# Nanobody design against 50S ribosomal protein L7ae

Target, 50S ribosomal protein L7ae: MSSSGNSSPSKNSFLPPKSRRRMRMTNKALSNLGMAMRAGKVITGDETVLKAVRQGKARLVLVAADASDNTKKKYRDKCSSYGVPLAEAFTRDSLGQALGKEERVIVAITDSGFANMIRGQLSQNTEVEYID

Starting nanobody, numbered sequentially along the chain: QVQLQESGGGLVQAGGSLRLSCAASGSTFTLYYMGWYRQAPGKLRELVAAITSSGTTAYADSVKGRFTISRDNAKNTVYLQMNSLKAEDTAVYYCNANRFRGGRFYEYWGQGTQVTVSS

The predicted pose of the binder on its target:
Amino acid sequence: MSSSGNSSPSKNSFLPPKSRRRMRMTNKALSNLGMAMRAGKVITGDETVLKAVRQGKARLVLVAADASDNTKKKYRDKCSSYGVPLAEAFTRDSLGQALGKEERVIVAITDSGFANMIRGQLSQNTEVEYID
Amino acid sequence: QVQLQESGGGLVQAGGSLRLSCAASGSTFTLYYMGWYRQAPGKLRELVAAITSSGTTAYADSVKGRFTISRDNAKNTVYLQMNSLKAEDTAVYYCNANRFRGGRFYEYWGQGTQVTVSS
């Protein structure tokens, strides 16, 4: 898995002990989601996110992993239809906390730079289902 | 060989200023998301400032209004201007570059530069 030889996660990263490593990887993506929110590049709410997906404004959609199967399927289908990347990640509570808000089931990142960075961090996490 | 090298850290009195630089070599980082992280003893590393390839910036609440991230693509360098420094800003500061393209995640870290703010 160190295929490139240029950037080995275990060699070039400041990873905590094993159990904290999962939290730290998830924490980086959540921290950057919070940064995107501070930059005005995050929207949330079912109808608002769906509108942004239809309008081509959403660059990445996050659905809480503890959302219902019906909710996850709804967003998978919609995002796939419009070619919007989607990740099923985190919990409703942790998504809300990252945004400085109550629980959130669904968020969209509207900036390609933040979206690509968050996608990349999530793609390194085996607990995340990434759908492009 | 791709490398990020931080510089500009040091000891400074509270209320003072420092400018950190992160020079990239071995690759052009114009299309990269760049960030400054910091880690104080006994604490988790935290992201304090970020700048996208298109120039969009964002800051942690603890540094907003005091820190400014900028990039100079011609010099392949990212800066962190730190004003009104406080004791709680004491940490090792790390430069980070990442890009997600073609299904691949590219990430590089600098070795870090120490910033110590004395009261």

All structures and effects on binding described here were computed, and none was measured.

## The CDR3 flank and the CDR2 edge

Round 1 made the edit Y108F in the binder's CDR3, and the design ranked far worse than the start. Y108 had no stable contact with the target, yet without its hydroxyl the nanobody could no longer be placed with confidence. The contacts did not explain this, and the starting design remained the current lead.

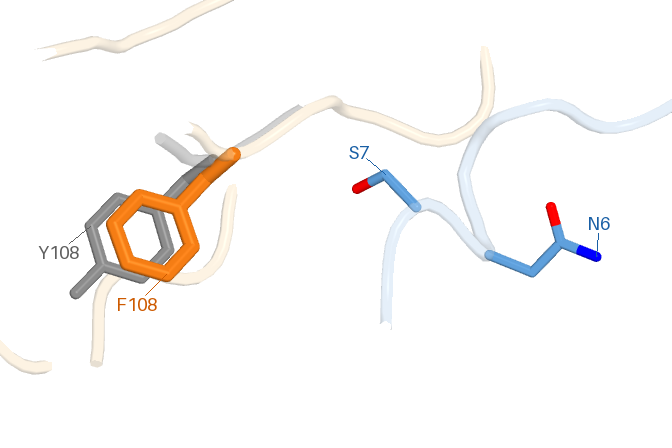
Y108F near target N6 and S7, with the old side chain in gray, the new one in orange and target residues in blue. Here and below, any dashes link polar atoms that lie close in one sampled model; the discussion ignores those that don't recur across predictions.

In round 2, T56D in CDR2 was predicted to be very harmful and was dropped. The threonine had only grazed target A39, K41, D111 and F114, and the variant had no reliable binding mode. Although aspartate could in principle pair with target K41, repulsion from target D111 or the cost of burying a charge may have mattered more.

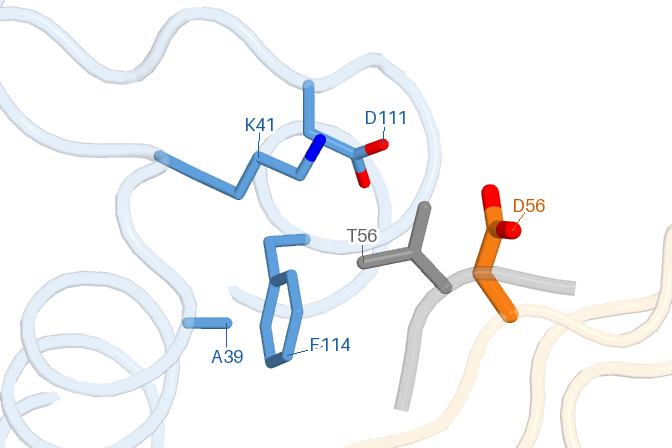
T56D beside target A39, K41, D111 and F114.

Round 3 tried E107Y in CDR3, which gave a much poorer predicted binder and was not kept. E107 had formed a salt bridge with K28, on a target helix. Tyrosine cannot supply that negative charge, a likely reason why no convincing complex emerged.

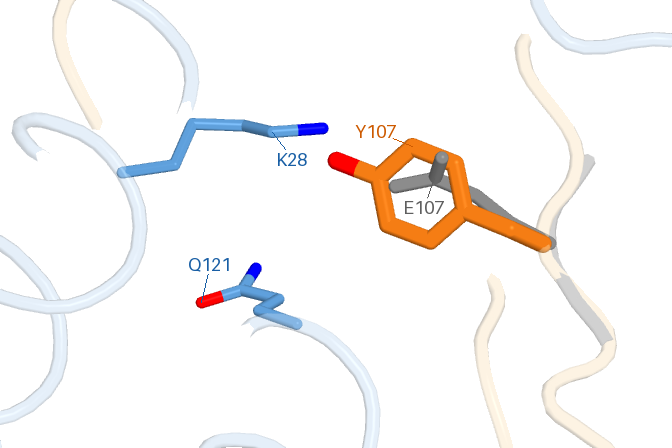
E107Y laid onto the earlier pose, with target K28 and Q121.

Round 4 made Y108L in CDR3, and the design ranked better, becoming the current lead. Neither tyrosine nor leucine held a lasting contact with the target, but the nanobody's pose shifted. The effect may have been indirect, perhaps through the shape of the loop, though the contacts did not show why leucine and phenylalanine fared so differently.

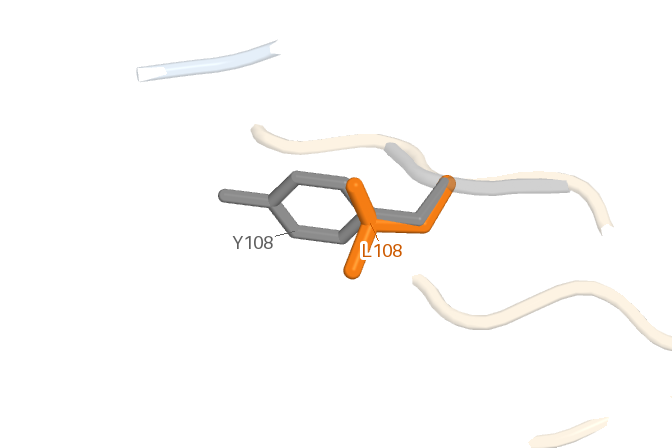
Y108L, with the old binder laid onto the new pose and no target residue close enough to draw.

## The aromatic contacts and their neighbors

Round 5 introduced F100Y in CDR3, which was predicted to be harmless but no real help. F100 had rested against target N116, R119, G120 and Y130, with a backbone hydrogen bond to N116. In a shifted pose, tyrosine still covered target N116, R119 and G120 but lost the hydrogen bond and the Y130 contact. Either ring seemed to suit this stretch of helix, and the current lead kept F100.

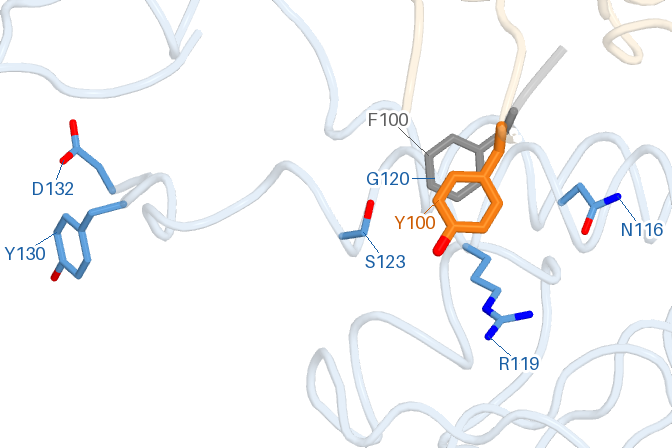
F100Y among target N116, R119, G120, S123 and Y130.

Round 6 combined T52R and Y59Q in CDR2 with F105W in CDR3, and ranked far worse than the current lead. T52 had sat against target G113 and F114, Y59 had brushed target M35 and R38, and F105 had lain across target G120, Q121 and Q124. The variant could not be positioned reliably and was discarded. Arginine or tryptophan may have crowded a close fit, but no single edit could be blamed.

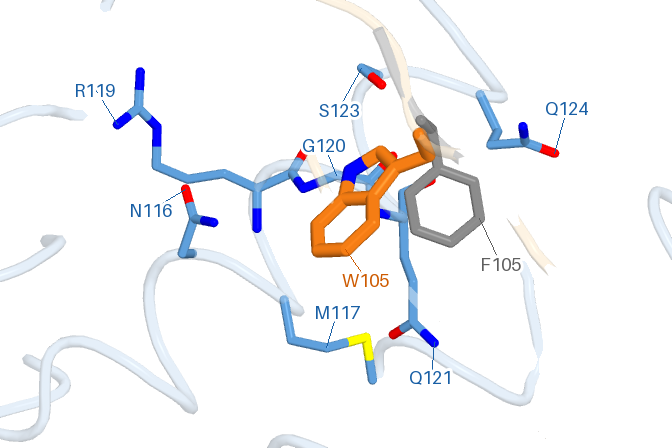
F105W laid onto the earlier pose, near target M117, G120, Q121 and Q124.

In round 7, Y33D in CDR1, T52D in CDR2 and F100L in CDR3 were together expected to hurt badly, and none was kept. Y33 had hydrogen-bonded to target N32 and pressed against N32, F114 and M117. The edits put negative charges where Y33 and T52 had met a largely hydrophobic surface, and removed the ring covering target N116, R119 and G120. Any of these changes could explain why the modelled complex became uncertain.

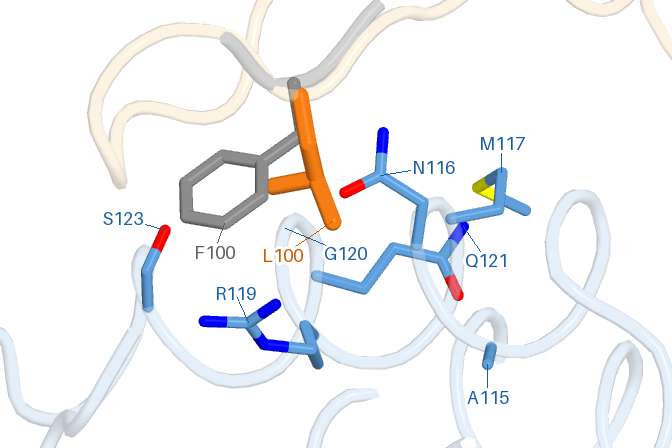
F100L superimposed on the earlier pose, near target N116, R119 and G120.

Round 8 tested E107L in CDR3, a much poorer predicted binder that left the current lead unchanged. Leucine could not replace the salt bridge to target K28, and no dependable pose was found. With an aromatic and an aliphatic replacement faring alike, the glutamate's charge looked like the important feature.

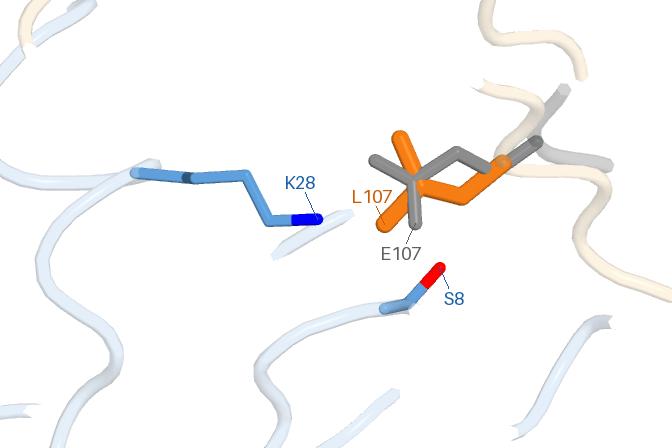
E107L laid onto the earlier pose, with target S8 and K28.

Round 9 brought together Y33G in CDR1 with T56R and Y59F in CDR2, a set predicted to be very harmful. Glycine removed the side chain that had met target N32, F114 and M117. The other positions had made only glancing contacts, T56 with target K41, D111 and F114, and Y59 with target M35 and R38. The variant lacked a credible binding mode and was set aside. Losing the ring was a plausible cause, but that edit was not tested alone.

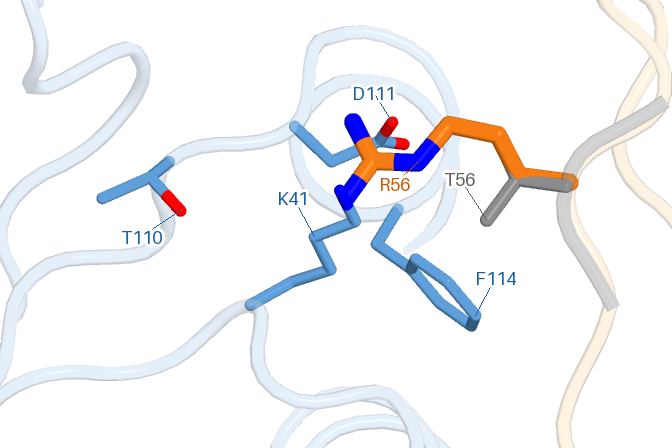
T56R superimposed on the earlier pose, beside target K41, T110, D111 and F114.

With F105R in CDR3, round 10 ranked far worse, so phenylalanine stayed. Its ring had covered target G120, Q121 and Q124, whereas the arginine variant could not be placed with any certainty. A glycine in a helix leaves a shallow hollow where a flat ring can approach the backbone, and a flexible, charged side chain probably suited that spot poorly.

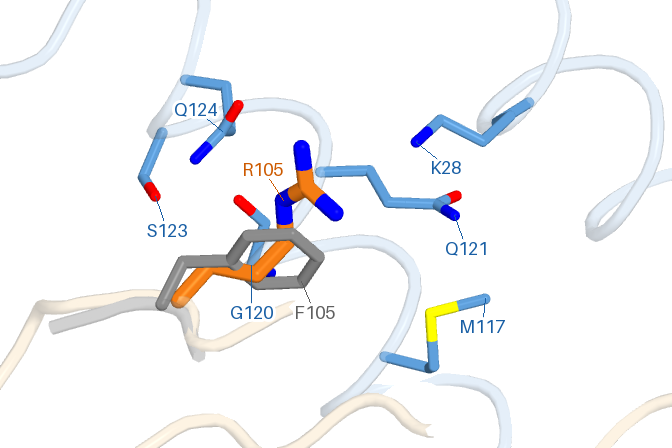
F105R laid onto the earlier pose, near target K28, G120, Q121 and Q124.

Round 11 made Y33F in CDR1 along with F100Y and F105Y in CDR3, giving a better predicted binder. All three edits joined Y108L in the current lead. F33 gave up the hydrogen bond and packing with target N32, kept F114 and M117, and reached G113. Y100 stayed on target N116, R119 and G120, without the backbone hydrogen bond or the Y130 contact. Y105 preserved the old packing and added a hydrogen bond to target Q121.

The pose also shifted, parting binder L47 from target N32 and binder T52 from target G113. Since F100Y alone had made little difference, the gain may have come from the other edits or from the combination. Each position kept a ring of nearly the same size.

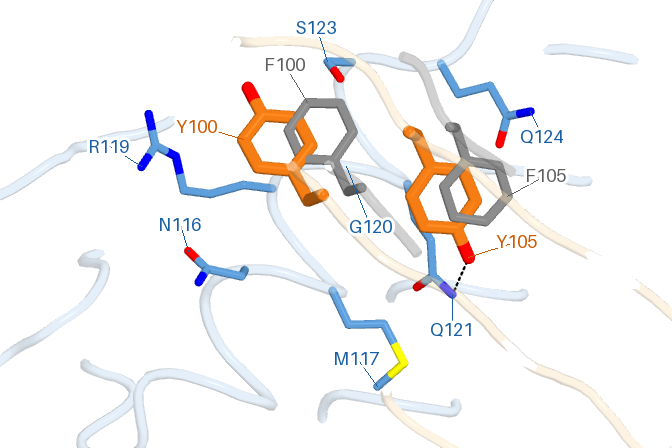
F105Y and F100Y along target N116, R119, G120, Q121 and Q124.

Round 12 tried F33W in CDR1, T56V in CDR2 and G103Y in CDR3, which ranked far worse and were not carried forward. Tryptophan held on to target M117 but lost G113 and F114. Valine leaned on target K41 in place of threonine's light contacts, and Y103 only skimmed target R119, where glycine had made no consistent contact. The larger ring at position 33 may have fitted poorly, though its effect could not be separated from the others.

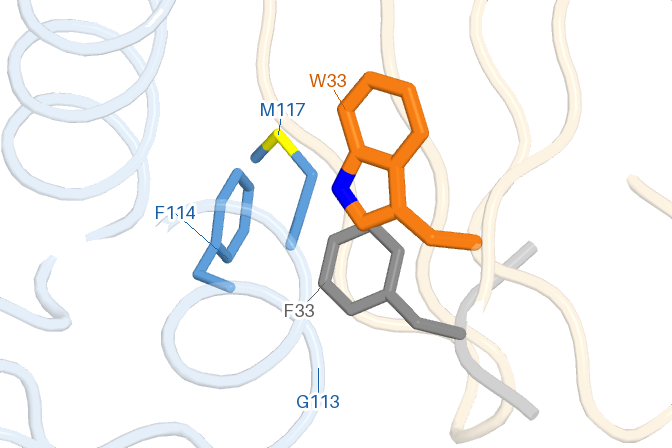
F33W beside target G113, F114 and M117.

In round 13, A50W in CDR2 with Y100P and Y105L in CDR3 was predicted to be strongly harmful, and the current lead stood. A50 had been in slight contact with target M35, while the tyrosines had lined the target helix from N116 to Q124. No trustworthy complex was obtained. Added bulk at position 50, proline's constraint on the loop, and the loss of both rings and the hydrogen bond to target Q121 were all possible causes.

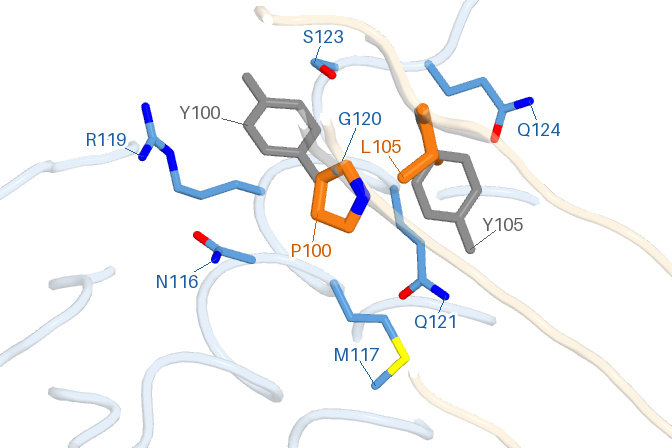
Y105L and Y100P laid onto the earlier pose, along target N116, R119, G120, Q121 and Q124.

Round 14 made Y105R in CDR3, which was expected to hurt greatly and was rejected. Tyrosine had lain over target G120, Q121 and Q124 and hydrogen-bonded to Q121, but with arginine the nanobody's placement became doubtful. This echoed round 10 and suggested that the site preferred an uncharged ring, perhaps partly because positive target K28 lay nearby.

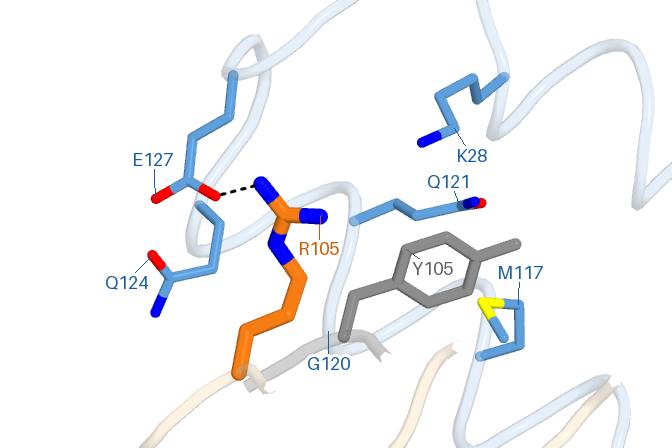
Y105R with target K28, G120, Q121, Q124 and E127.

## The base of CDR3 and the CDR1 edge

Round 15 introduced N98E in CDR3, which was predicted to be helpful and entered the current lead. Asparagine had packed against target M117. Glutamate kept that contact while adding a salt bridge to target K28 and a hydrogen bond to target Q121, so its extra reach and negative charge plausibly accounted for the gain.

The pose moved as well. Binder F33 met target N32, binder T52 regained target G113, and binder T56 formed a hydrogen bond to target D111. Binder Y105 lost its hydrogen bond to target Q121, suggesting that this bond was dispensable here.

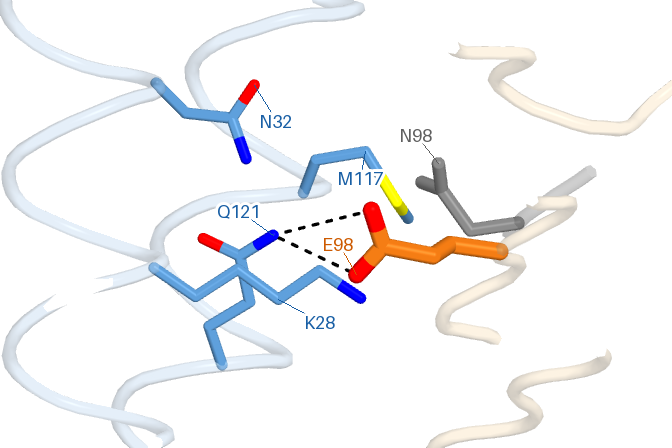
N98E among target K28, N32, M117 and Q121.

In round 16, R99L in CDR3 ranked about the same as the current lead and was not adopted. Arginine had scarcely reached target M117, and leucine made no persistent contact. Although it sat between two interface residues, this side chain appeared to contribute little.

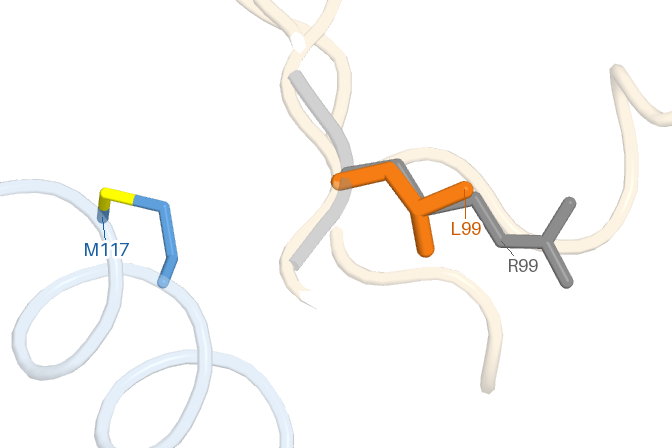
R99L near target M117.

Round 17 tested E107K in CDR3 and produced a far poorer predicted binder, so glutamate was retained. By then E107 formed salt bridges with both R24 and K28 of the target, and lysine instead put a positive charge close to K28. The pose shifted, breaking the hydrogen bond from binder N96 to target K28 and the backbone hydrogen bond between binder Y100 and target N116. Every replacement tried at position 107 was consistent with a need for negative charge.

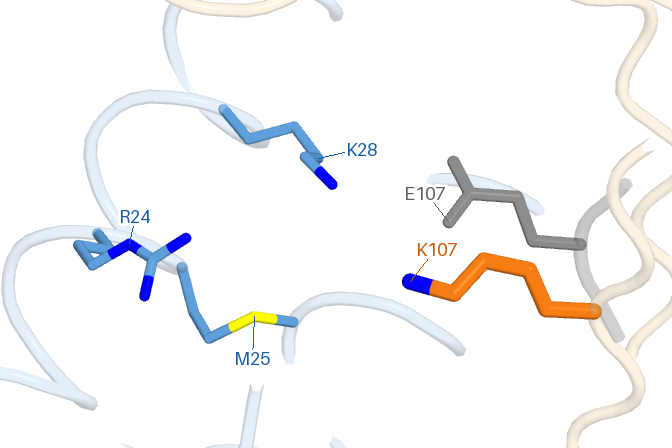
E107K beside target R24, M25 and K28.

Round 18 made L31G in CDR1, which was predicted to be harmless but brought no gain, and leucine stayed. Neither residue engaged the target in a sustained way, which probably explained why removing the side chain mattered so little.

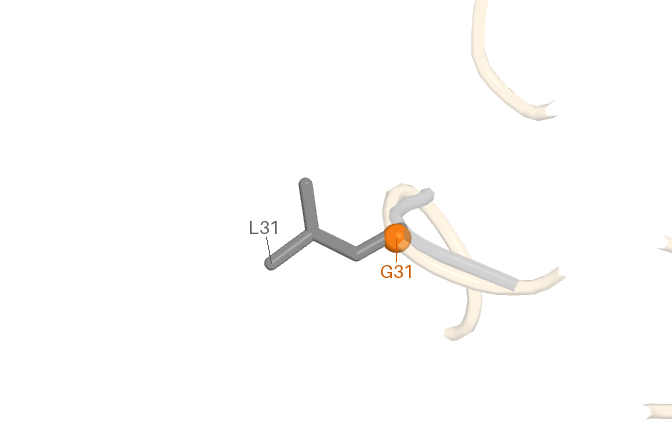
L31G, with the old binder laid onto the new pose and no target residue near enough to show.

## The whole interface

The best design overall came from round 15 and carried Y33F, N98E, F100Y, F105Y and Y108L. It ranked far better than the start, and its interface was predicted with confidence.

Final nanobody: QVQLQESGGGLVQAGGSLRLSCAASGSTFTLYFMGWYRQAPGKLRELVAAITSSGTTAYADSVKGRFTISRDNAKNTVYLQMNSLKAEDTAVYYCNAERYRGGRYYELWGQGTQVTVSS

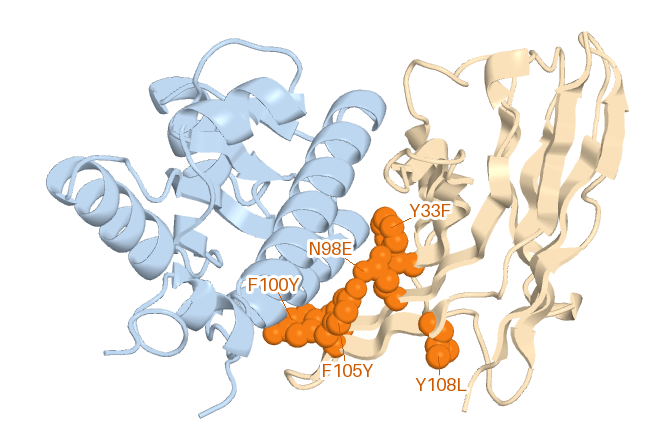
The whole final complex, with the target in pale blue, the binder in pale orange and side chains that differ from the start as orange spheres.

The predictions favored acidic side chains facing the target's basic patch. Binder E107 paired with target R24 and K28, and binder E98 linked target K28 and Q121. Binder N96 and framework Y37 also met that lysine, while framework D61 formed a separate salt bridge with target R38.

They also favored phenylalanine or tyrosine at binder positions 33, 100 and 105. F33 covered target N32, G113, F114 and M117, Y100 lay on target N116, R119, G120 and S123, and Y105 met target M25, G120, Q121 and Q124. Small, uncharged CDR2 residues completed the surface, with T52 on target G113 and F114, T56 bonded to target D111, and A58 joining framework L47 on target M35. Away from the main contacts, binder positions 31 and 99 tolerated the edits tried, and leucine was preferred at 108 for unexplained reasons.

On the binder, the predictions argued most clearly against removing the negative charge at 107, or placing arginine at 105, aspartate at 56 or phenylalanine at 108. Enlarging the interface rings to tryptophan, or exchanging them for small or aliphatic residues, also looked unfavorable, though those edits were only tried in combinations.